Mutating a Minibinder Against a MerR Family Regulator

The target is a MerR family DNA-binding transcriptional regulator from Cryobacterium.

Target sequence: MLIGEFAERTGLSQRTVRHYDEIHILQASGRSDSGYRLYAPADLDRARIIRSLRALSLTHPEIKDALTTLDLVDSDPDATVSTIRRDLAILISDIEARECSLREQVRVASGFVDLLRSL

Starting binder sequence: SQEERYRQRLRDLGELRRDLRRLLRRRGMSPSDAAEIADAVLAAVIRIVLRKEGIDDDDAADAFADFLRAAARS

Predicted complex (target, then binder):
Amino acid sequence: MLIGEFAERTGLSQRTVRHYDEIHILQASGRSDSGYRLYAPADLDRARIIRSLRALSLTHPEIKDALTTLDLVDSDPDATVSTIRRDLAILISDIEARECSLREQVRVASGFVDLLRSL
Amino acid sequence: SQEERYRQRLRDLGELRRDLRRLLRRRGMSPSDAAEIADAVLAAVIRIVLRKEGIDDDDAADAFADFLRAAARS
Repeated sequence: MLIGEFAERTGLSQRTVRHYDEIHILQASGRSDSGYRLYAPADLDRARIIRSLRALSLTHPEIKDALTTLDLVDSDPDATVSTIRRDLAILISDIEARECSLREQVRVASGFVDLLRSL
Repeated sequence: SQEERYRQRLRDLGELRRDLRRLLRRRGMSPSDAAEIADAVLAAVIRIVLRKEGIDDDDAADAFADFLRAAARS
């Protein structure tokens, strides 16, 4: 789809869509024979992700950093998944090893809820 | 209200997780692999948000683990 339809379906301005292409957080999937930007259905999903990250107050550099893992999937998806599975397992194991009382676990969970309320 | 802003933030995080999983599924990943990568991206996002509030990386890791446990109970 061309930039006009893409902007309408994402709720972004055409200026914002061009800017995101320039700073490499949302690049057009291709070009038409006339050189116009072309966007694919997966670009809609990425645009929605970027909107959610902006609503959570991430800056454009932070959005780029947060999406780095996502961008690596295209080059070697099996290696990326294996690394992420290992890192998540280590994170969960570290949390479990640090838990030593029911009160501390309840305080951590309650603290997370209170923190989200403050955001 | 503060509670409404809090609930909106939770909806935003939930939509982010769903959109990440949809994108990864469209790239050909299995449902379980898509969920794992989406959760890794979400952990990075939560760490960034909490760091802006002065929360260190260890507390952010605890908060993300609690989020994952809550999501798993659904």

Every structure and outcome here is a computed prediction, and none comes from an experiment.

The first mutant is R9Q+L13M+R26I+D33P. On the binder, Arg9 and Leu13 lie by target Leu56, while Arg26 and Asp33 form salt bridges with target Asp45 and Arg85. It is a poorer predicted binder than the starting design, which remains the baseline. Gln9 and Met13 rest on target Leu56, but both bridges disappear, a likely cost.

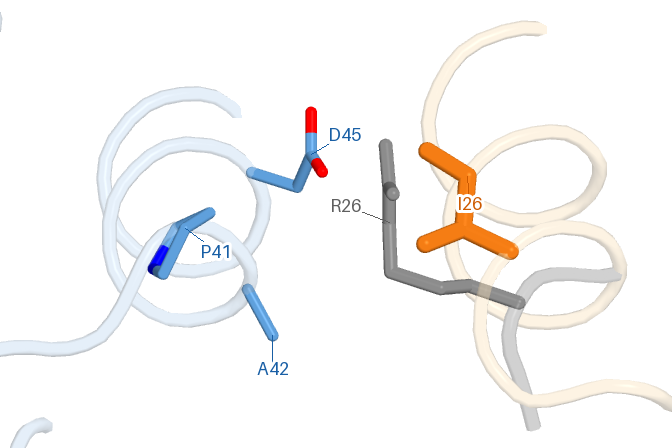
R26I near target Pro41, Ala42 and Asp45, with the old side chain gray, the new one orange and target residues blue. Dashes in these pictures mark polar contacts in a single prediction; some don't hold up in repeat predictions, and the text doesn't count them.

L13Y+D19A+L23S alters helix 1, where Leu13 meets target Leu56, Asp19 meets target Ile49, and Leu23 spans target Asp45, Ile49 and Leu70. Predicted binding is essentially unchanged, and the baseline stays. Tyr13 and Ala19 keep their partners, while Ser23 retains only target Asp45, suggesting that position 23 need not be hydrophobic.

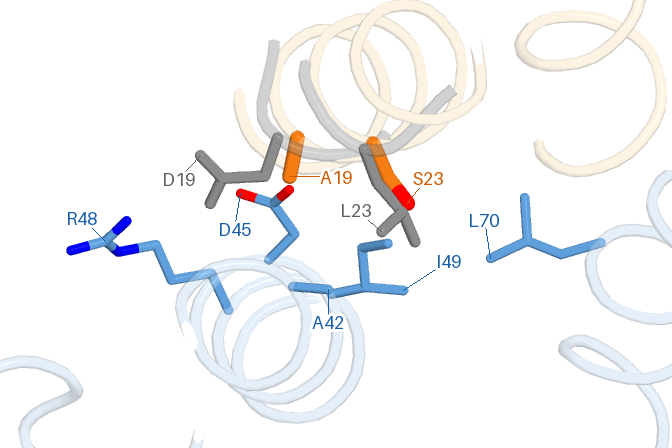
L23S and D19A beside target Asp45, Ile49 and Leu70.

In I37V+D58E+A61D, the original Ile37 of helix 2 sits against target Val73, Val81 and Ile84. On helix 3, Asp58 grazes target Arg98, and Ala61 grazes target Leu91 and Ile95. This mutant is a much better predicted binder and becomes the baseline. Val37 gives up target Val81, Glu58 forms a salt bridge with target Arg98, and Asp61 leans on target Leu91. Glutamate's longer reach plausibly helps, though no mutation is tested alone.

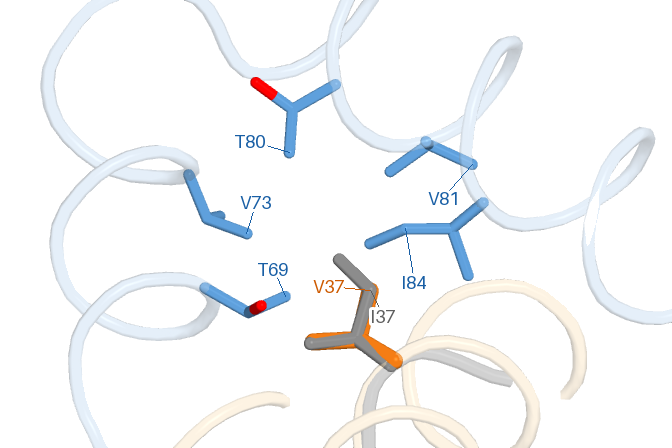
I37V among target Val73, Val81 and Ile84.

E15Q+V37I+I48L replaces Glu15, which skims target Ser52; Val37, on target Val73 and Ile84; and Ile48, on target Leu58, Glu62 and Ala66. The combination is computed to be strongly unfavorable and is dropped. Gln15 stays peripheral, Ile37 trades target Val73 for Val81, and Leu48 hardly reaches its partners. Side-chain shape may matter here, since leucine and isoleucine differ only in branching.

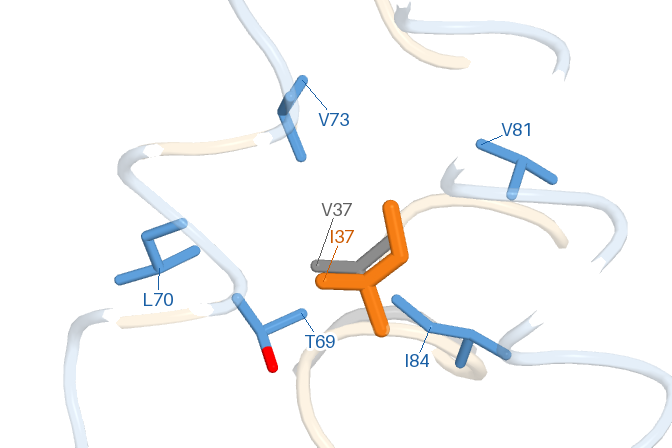
V37I beside target Val73, Val81 and Ile84.

Next comes L20K+L23M. Binder Leu20 contacts target Ile49, and Leu23 contacts target Asp45, Arg46, Ile49 and Leu70. The result is a far poorer predicted binder, and the baseline holds. No reliable bound arrangement emerges, so new contacts cannot be assigned, but burying lysine's charge against a nonpolar surface would probably be costly.

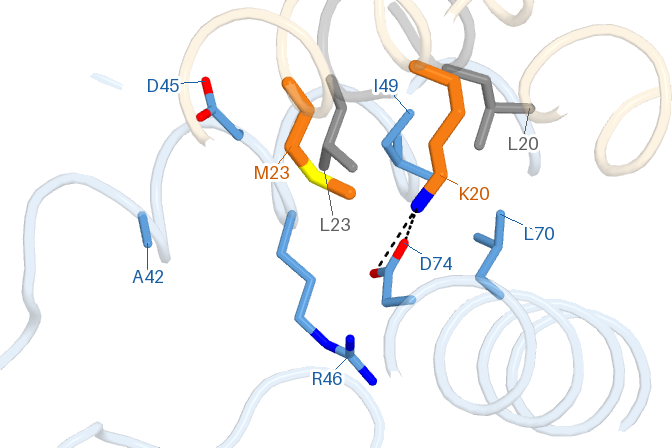
L23M and L20K near target Arg46, Ile49 and Leu70.

L20F+R27Y changes Leu20 again, along with Arg27, which bridges to target Asp74 and hydrogen-bonds to the target Leu70 backbone, close to the like-charged target Arg46. The pair is computed to be highly unfavorable and is discarded. Phe20 covers target Ile49 and Leu70, and Tyr27 lies on target Val73 and Asp74. Aromatic packing apparently cannot replace the lost polar interactions.

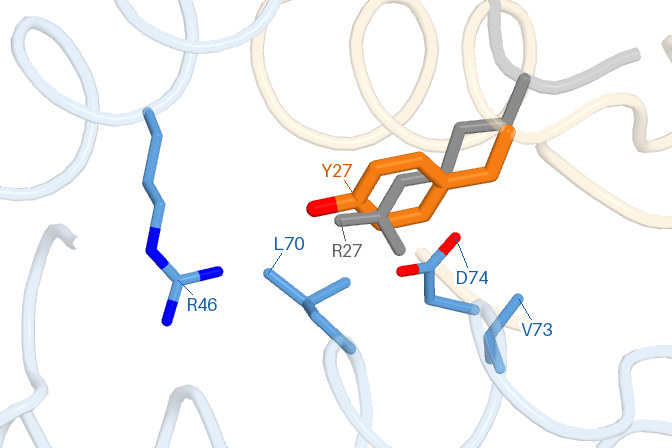
R27Y near target Arg46, Leu70, Val73 and Asp74.

L23Y+M29W+K52L+R69S replaces Leu23, by target Ile49, and the loop residue Met29, on target Val73. It also replaces Lys52, which engages target Glu62 and the Ser57 backbone, and Arg69, which bridges to target Glu99. This is a much poorer predicted binder and is not kept. Its placement is too uncertain to interpret, although added bulk and the removal of charged partners are both plausible causes.

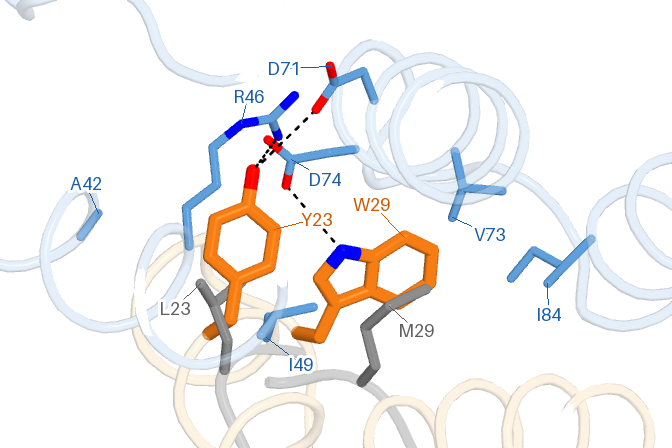
L23Y and M29W near target Ile49, Val73 and Asp74.

In L24I+R26K, the outgoing Leu24 touches target Leu70, and Arg26 pairs with target Asp45. The substitutions are computed to be strongly unfavorable, so the baseline stands. Ile24 and Lys26 preserve both interactions, and the contacts do not explain the decline.

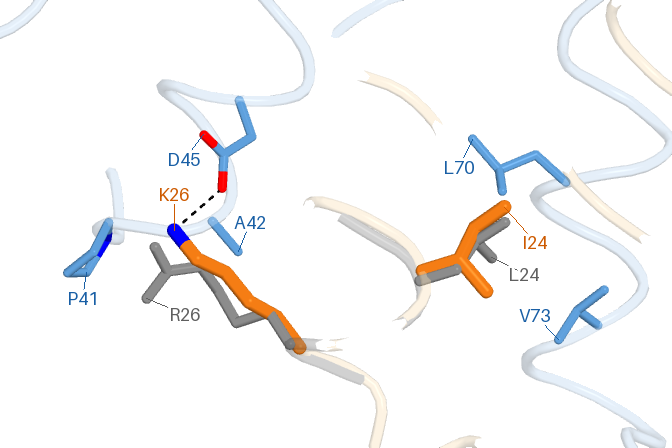
R26K and L24I beside target Asp45 and Leu70.

D12E+L13M+M29S+D61S involves Asp12 and Leu13, both on target Leu56; Met29, on target Val73; and Asp61, on target Leu91. A far poorer predicted binder results and is set aside. Glu12 and Met13 still meet target Leu56, but the short serines scarcely reach the target, and binder Phe64 leaves target Leu88. Thinner coverage of nonpolar surface may be responsible.

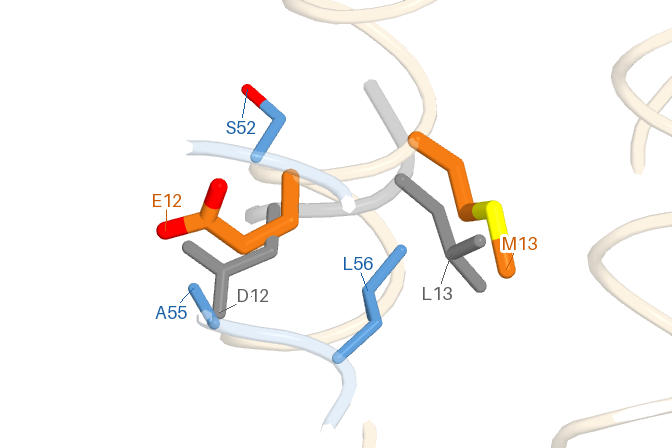
D12E and L13M near target Ser52, Ala55 and Leu56.

R26A+V37A+A40V+R69D changes Arg26 and Arg69, bridged to target Asp45 and Glu99, together with Val37 and Ala40, which share target Ile84. The set is computed to be very unfavorable and is not carried forward. Val40 keeps target Ile84, but Ala37 holds only target Val73, and both bridges vanish. Their loss probably contributes, and Asp69 brings negative charge toward an acidic patch.

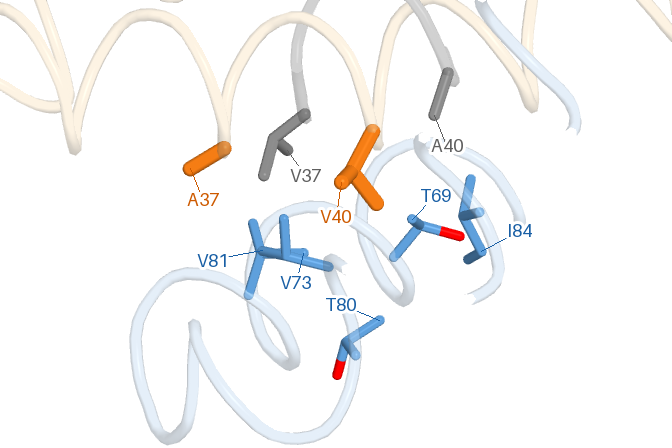
A40V and V37A near target Val73 and Ile84, with the old binder superimposed on the new pose.

In R9Y+R22P, the original Arg9 brushes target Leu56, while Arg22 pairs with target Asp45 near target Arg48. The mutant is a much poorer predicted binder, leaving the baseline in place. Tyr9 settles on target Leu56, but Pro22 has no lasting contact, and binder Arg69 loses its bridge. Proline lacks a backbone amide hydrogen and may distort helix 1.

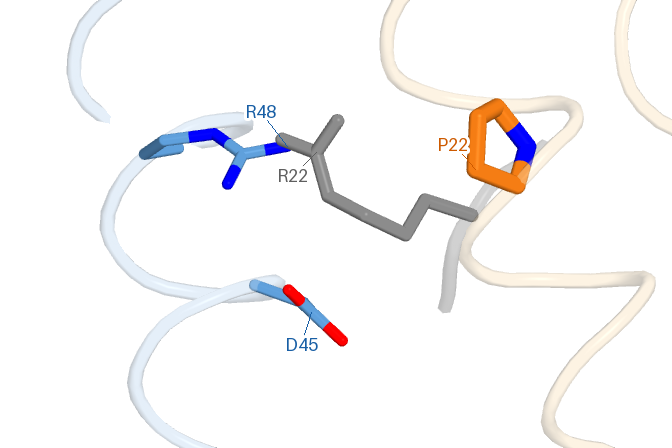
R22P near target Asp45 and Arg48.

R27K+A65V revisits Arg27, which engages target Asp74 and the Leu70 backbone near Arg46, and changes Ala65, on target Ile95. The pair is computed to be favorable and becomes the baseline. Lys27 loses the backbone hydrogen bond but keeps the salt bridge without crowding target Arg46, and Val65 stays on target Ile95. Reduced repulsion, fuller nonpolar packing or both could account for the gain.

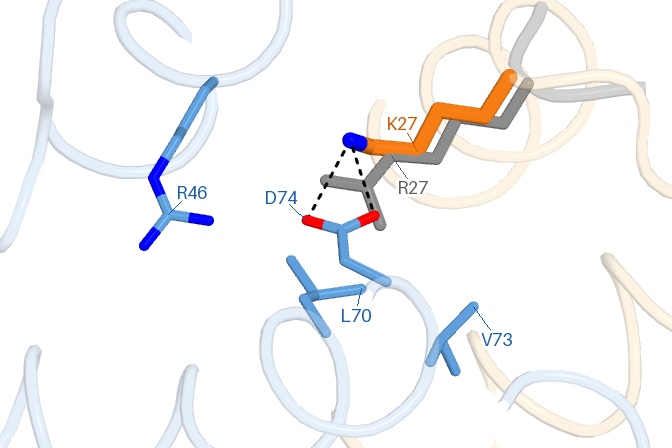
R27K among target Arg46, Leu70, Val73 and Asp74.

L23I+V37T+V41I alters Leu23, now on target Asp45 and Ile49; Val37, on target Val73 and Ile84; and Val41, on target Thr69 and Leu70. It is a far poorer predicted binder and is dropped. Ile23 adds target Arg46 and Leu70, and Ile41 keeps its partners, but Thr37 loses target Val73. A hydroxyl may suit that nonpolar site badly.

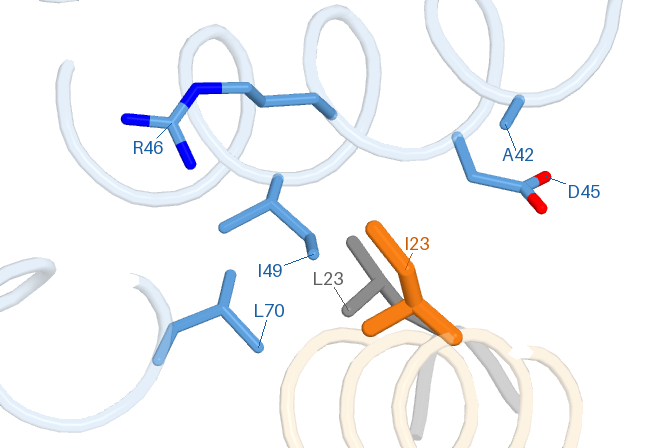
L23I beside target Asp45, Arg46, Ile49 and Leu70.

R22K+E36V+D62Y replaces Arg22, against target Asp45, and Glu36 and Asp62, bridged to target Arg85 and Arg98. The change is computed to be roughly neutral, and the baseline is retained. Lys22 stays on target Asp45, Val36 meets target Ile84 and Arg85, and Tyr62 meets target Ile95 and Arg98. New packing may offset the lost bridges.

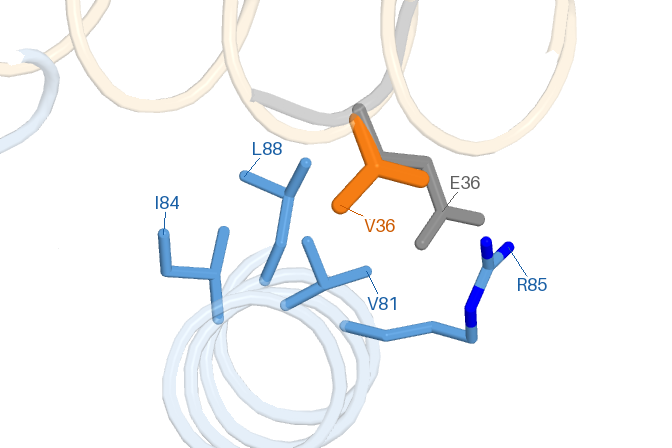
E36V near target Ile84, Arg85 and Leu88.

E36A+A40R+A43L+D62F replaces the same bridging acids, plus Ala40, on target Ile84, and Ala43, which has no persistent partner. This mutant is a better predicted binder and becomes the baseline. Ala36 stays against target Arg85, which now hydrogen-bonds to binder Ser32. Arg40 spans target Thr69 and Ile84, Leu43 reaches target Leu91, and Phe62 covers target Ile95, Arg98, Glu99 and Leu102. Broader packing is a likely reason, though the credit cannot be divided.

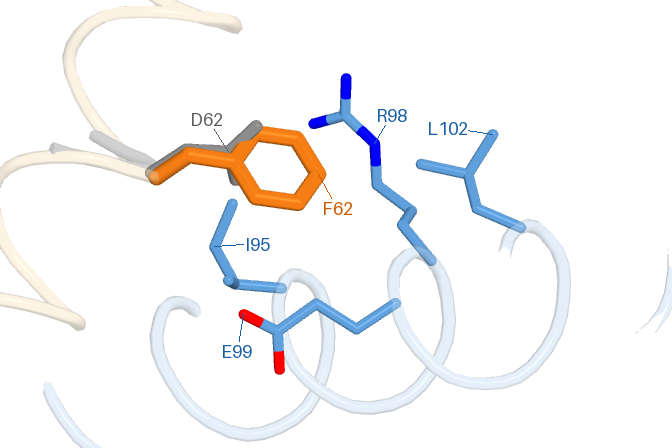
D62F against target Ile95, Arg98, Glu99 and Leu102.

L23N+L24H changes Leu23, on target Asp45, Arg46 and Ile49, and Leu24, on target Leu70. It is neither a better nor a poorer predicted binder, so the baseline stays. Asn23 keeps target Asp45 and Ile49, His24 keeps target Leu70, and binder Asp19 gains a hydrogen bond to target Ser52. These positions appear to tolerate some polarity.

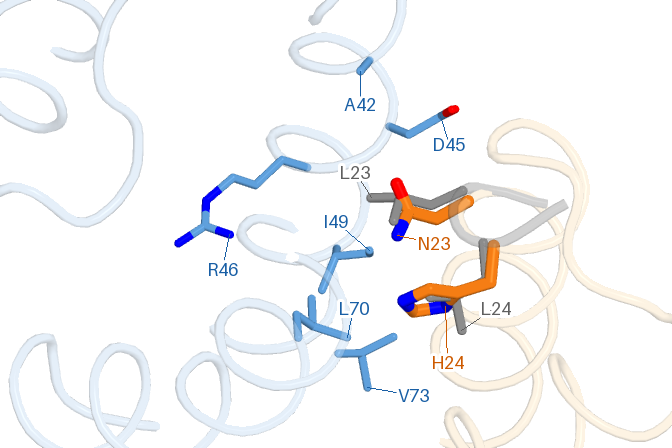
L23N and L24H near target Asp45, Ile49 and Leu70.

The best design combines I37V+D58E+A61D, R27K+A65V and E36A+A40R+A43L+D62F. It is a much better predicted binder than the start, with a confidently modelled interface.

Final binder sequence: SQEERYRQRLRDLGELRRDLRRLLRRKGMSPSDAAAVADRVLLAVIRIVLRKEGIDDEDADFAFVDFLRAAARS

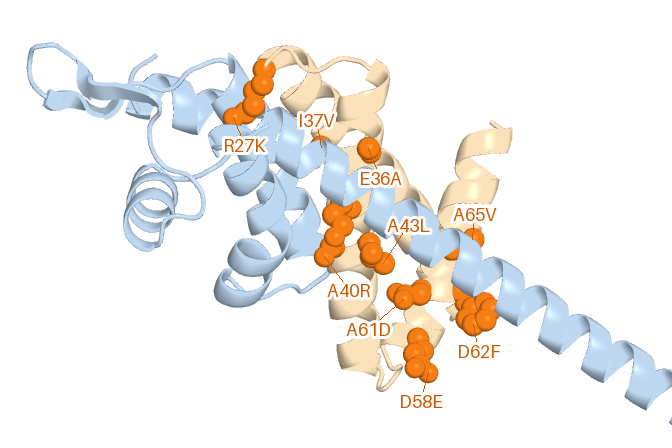
The final complex, with the target pale blue, the binder pale orange and side chains that differ from the start as orange spheres.

For this target, the predictions favor nonpolar packing along all three binder helices, with the caveat that mutations were always judged in groups. Binder Leu16 and Leu20 cover the patch formed by target Ile49, Leu53 and Leu70. Met29 and a compact Val37 meet target Val73, and Ile48 fits target Leu58. Hydrophobic side chains at binder positions 43, 62, 64 and 65 follow the target helix from Leu88 to Leu102.

Around this packing, the predictions favor complementary charges: binder Arg26, Lys27, Lys52 and Arg69 opposite target Asp45, Asp74, Glu62 and Glu99, and binder Asp33 and Glu58 opposite target Arg85 and Arg98. Binder positions 23 and 24 can be polar, and 36 and 62 can trade salt bridges for packing. The changes to avoid, all seen in poorer predicted binders, are proline within a helix, charge or aromatic bulk at position 20, departures from valine at 37, and removal of the positive charges facing the target's acidic residues.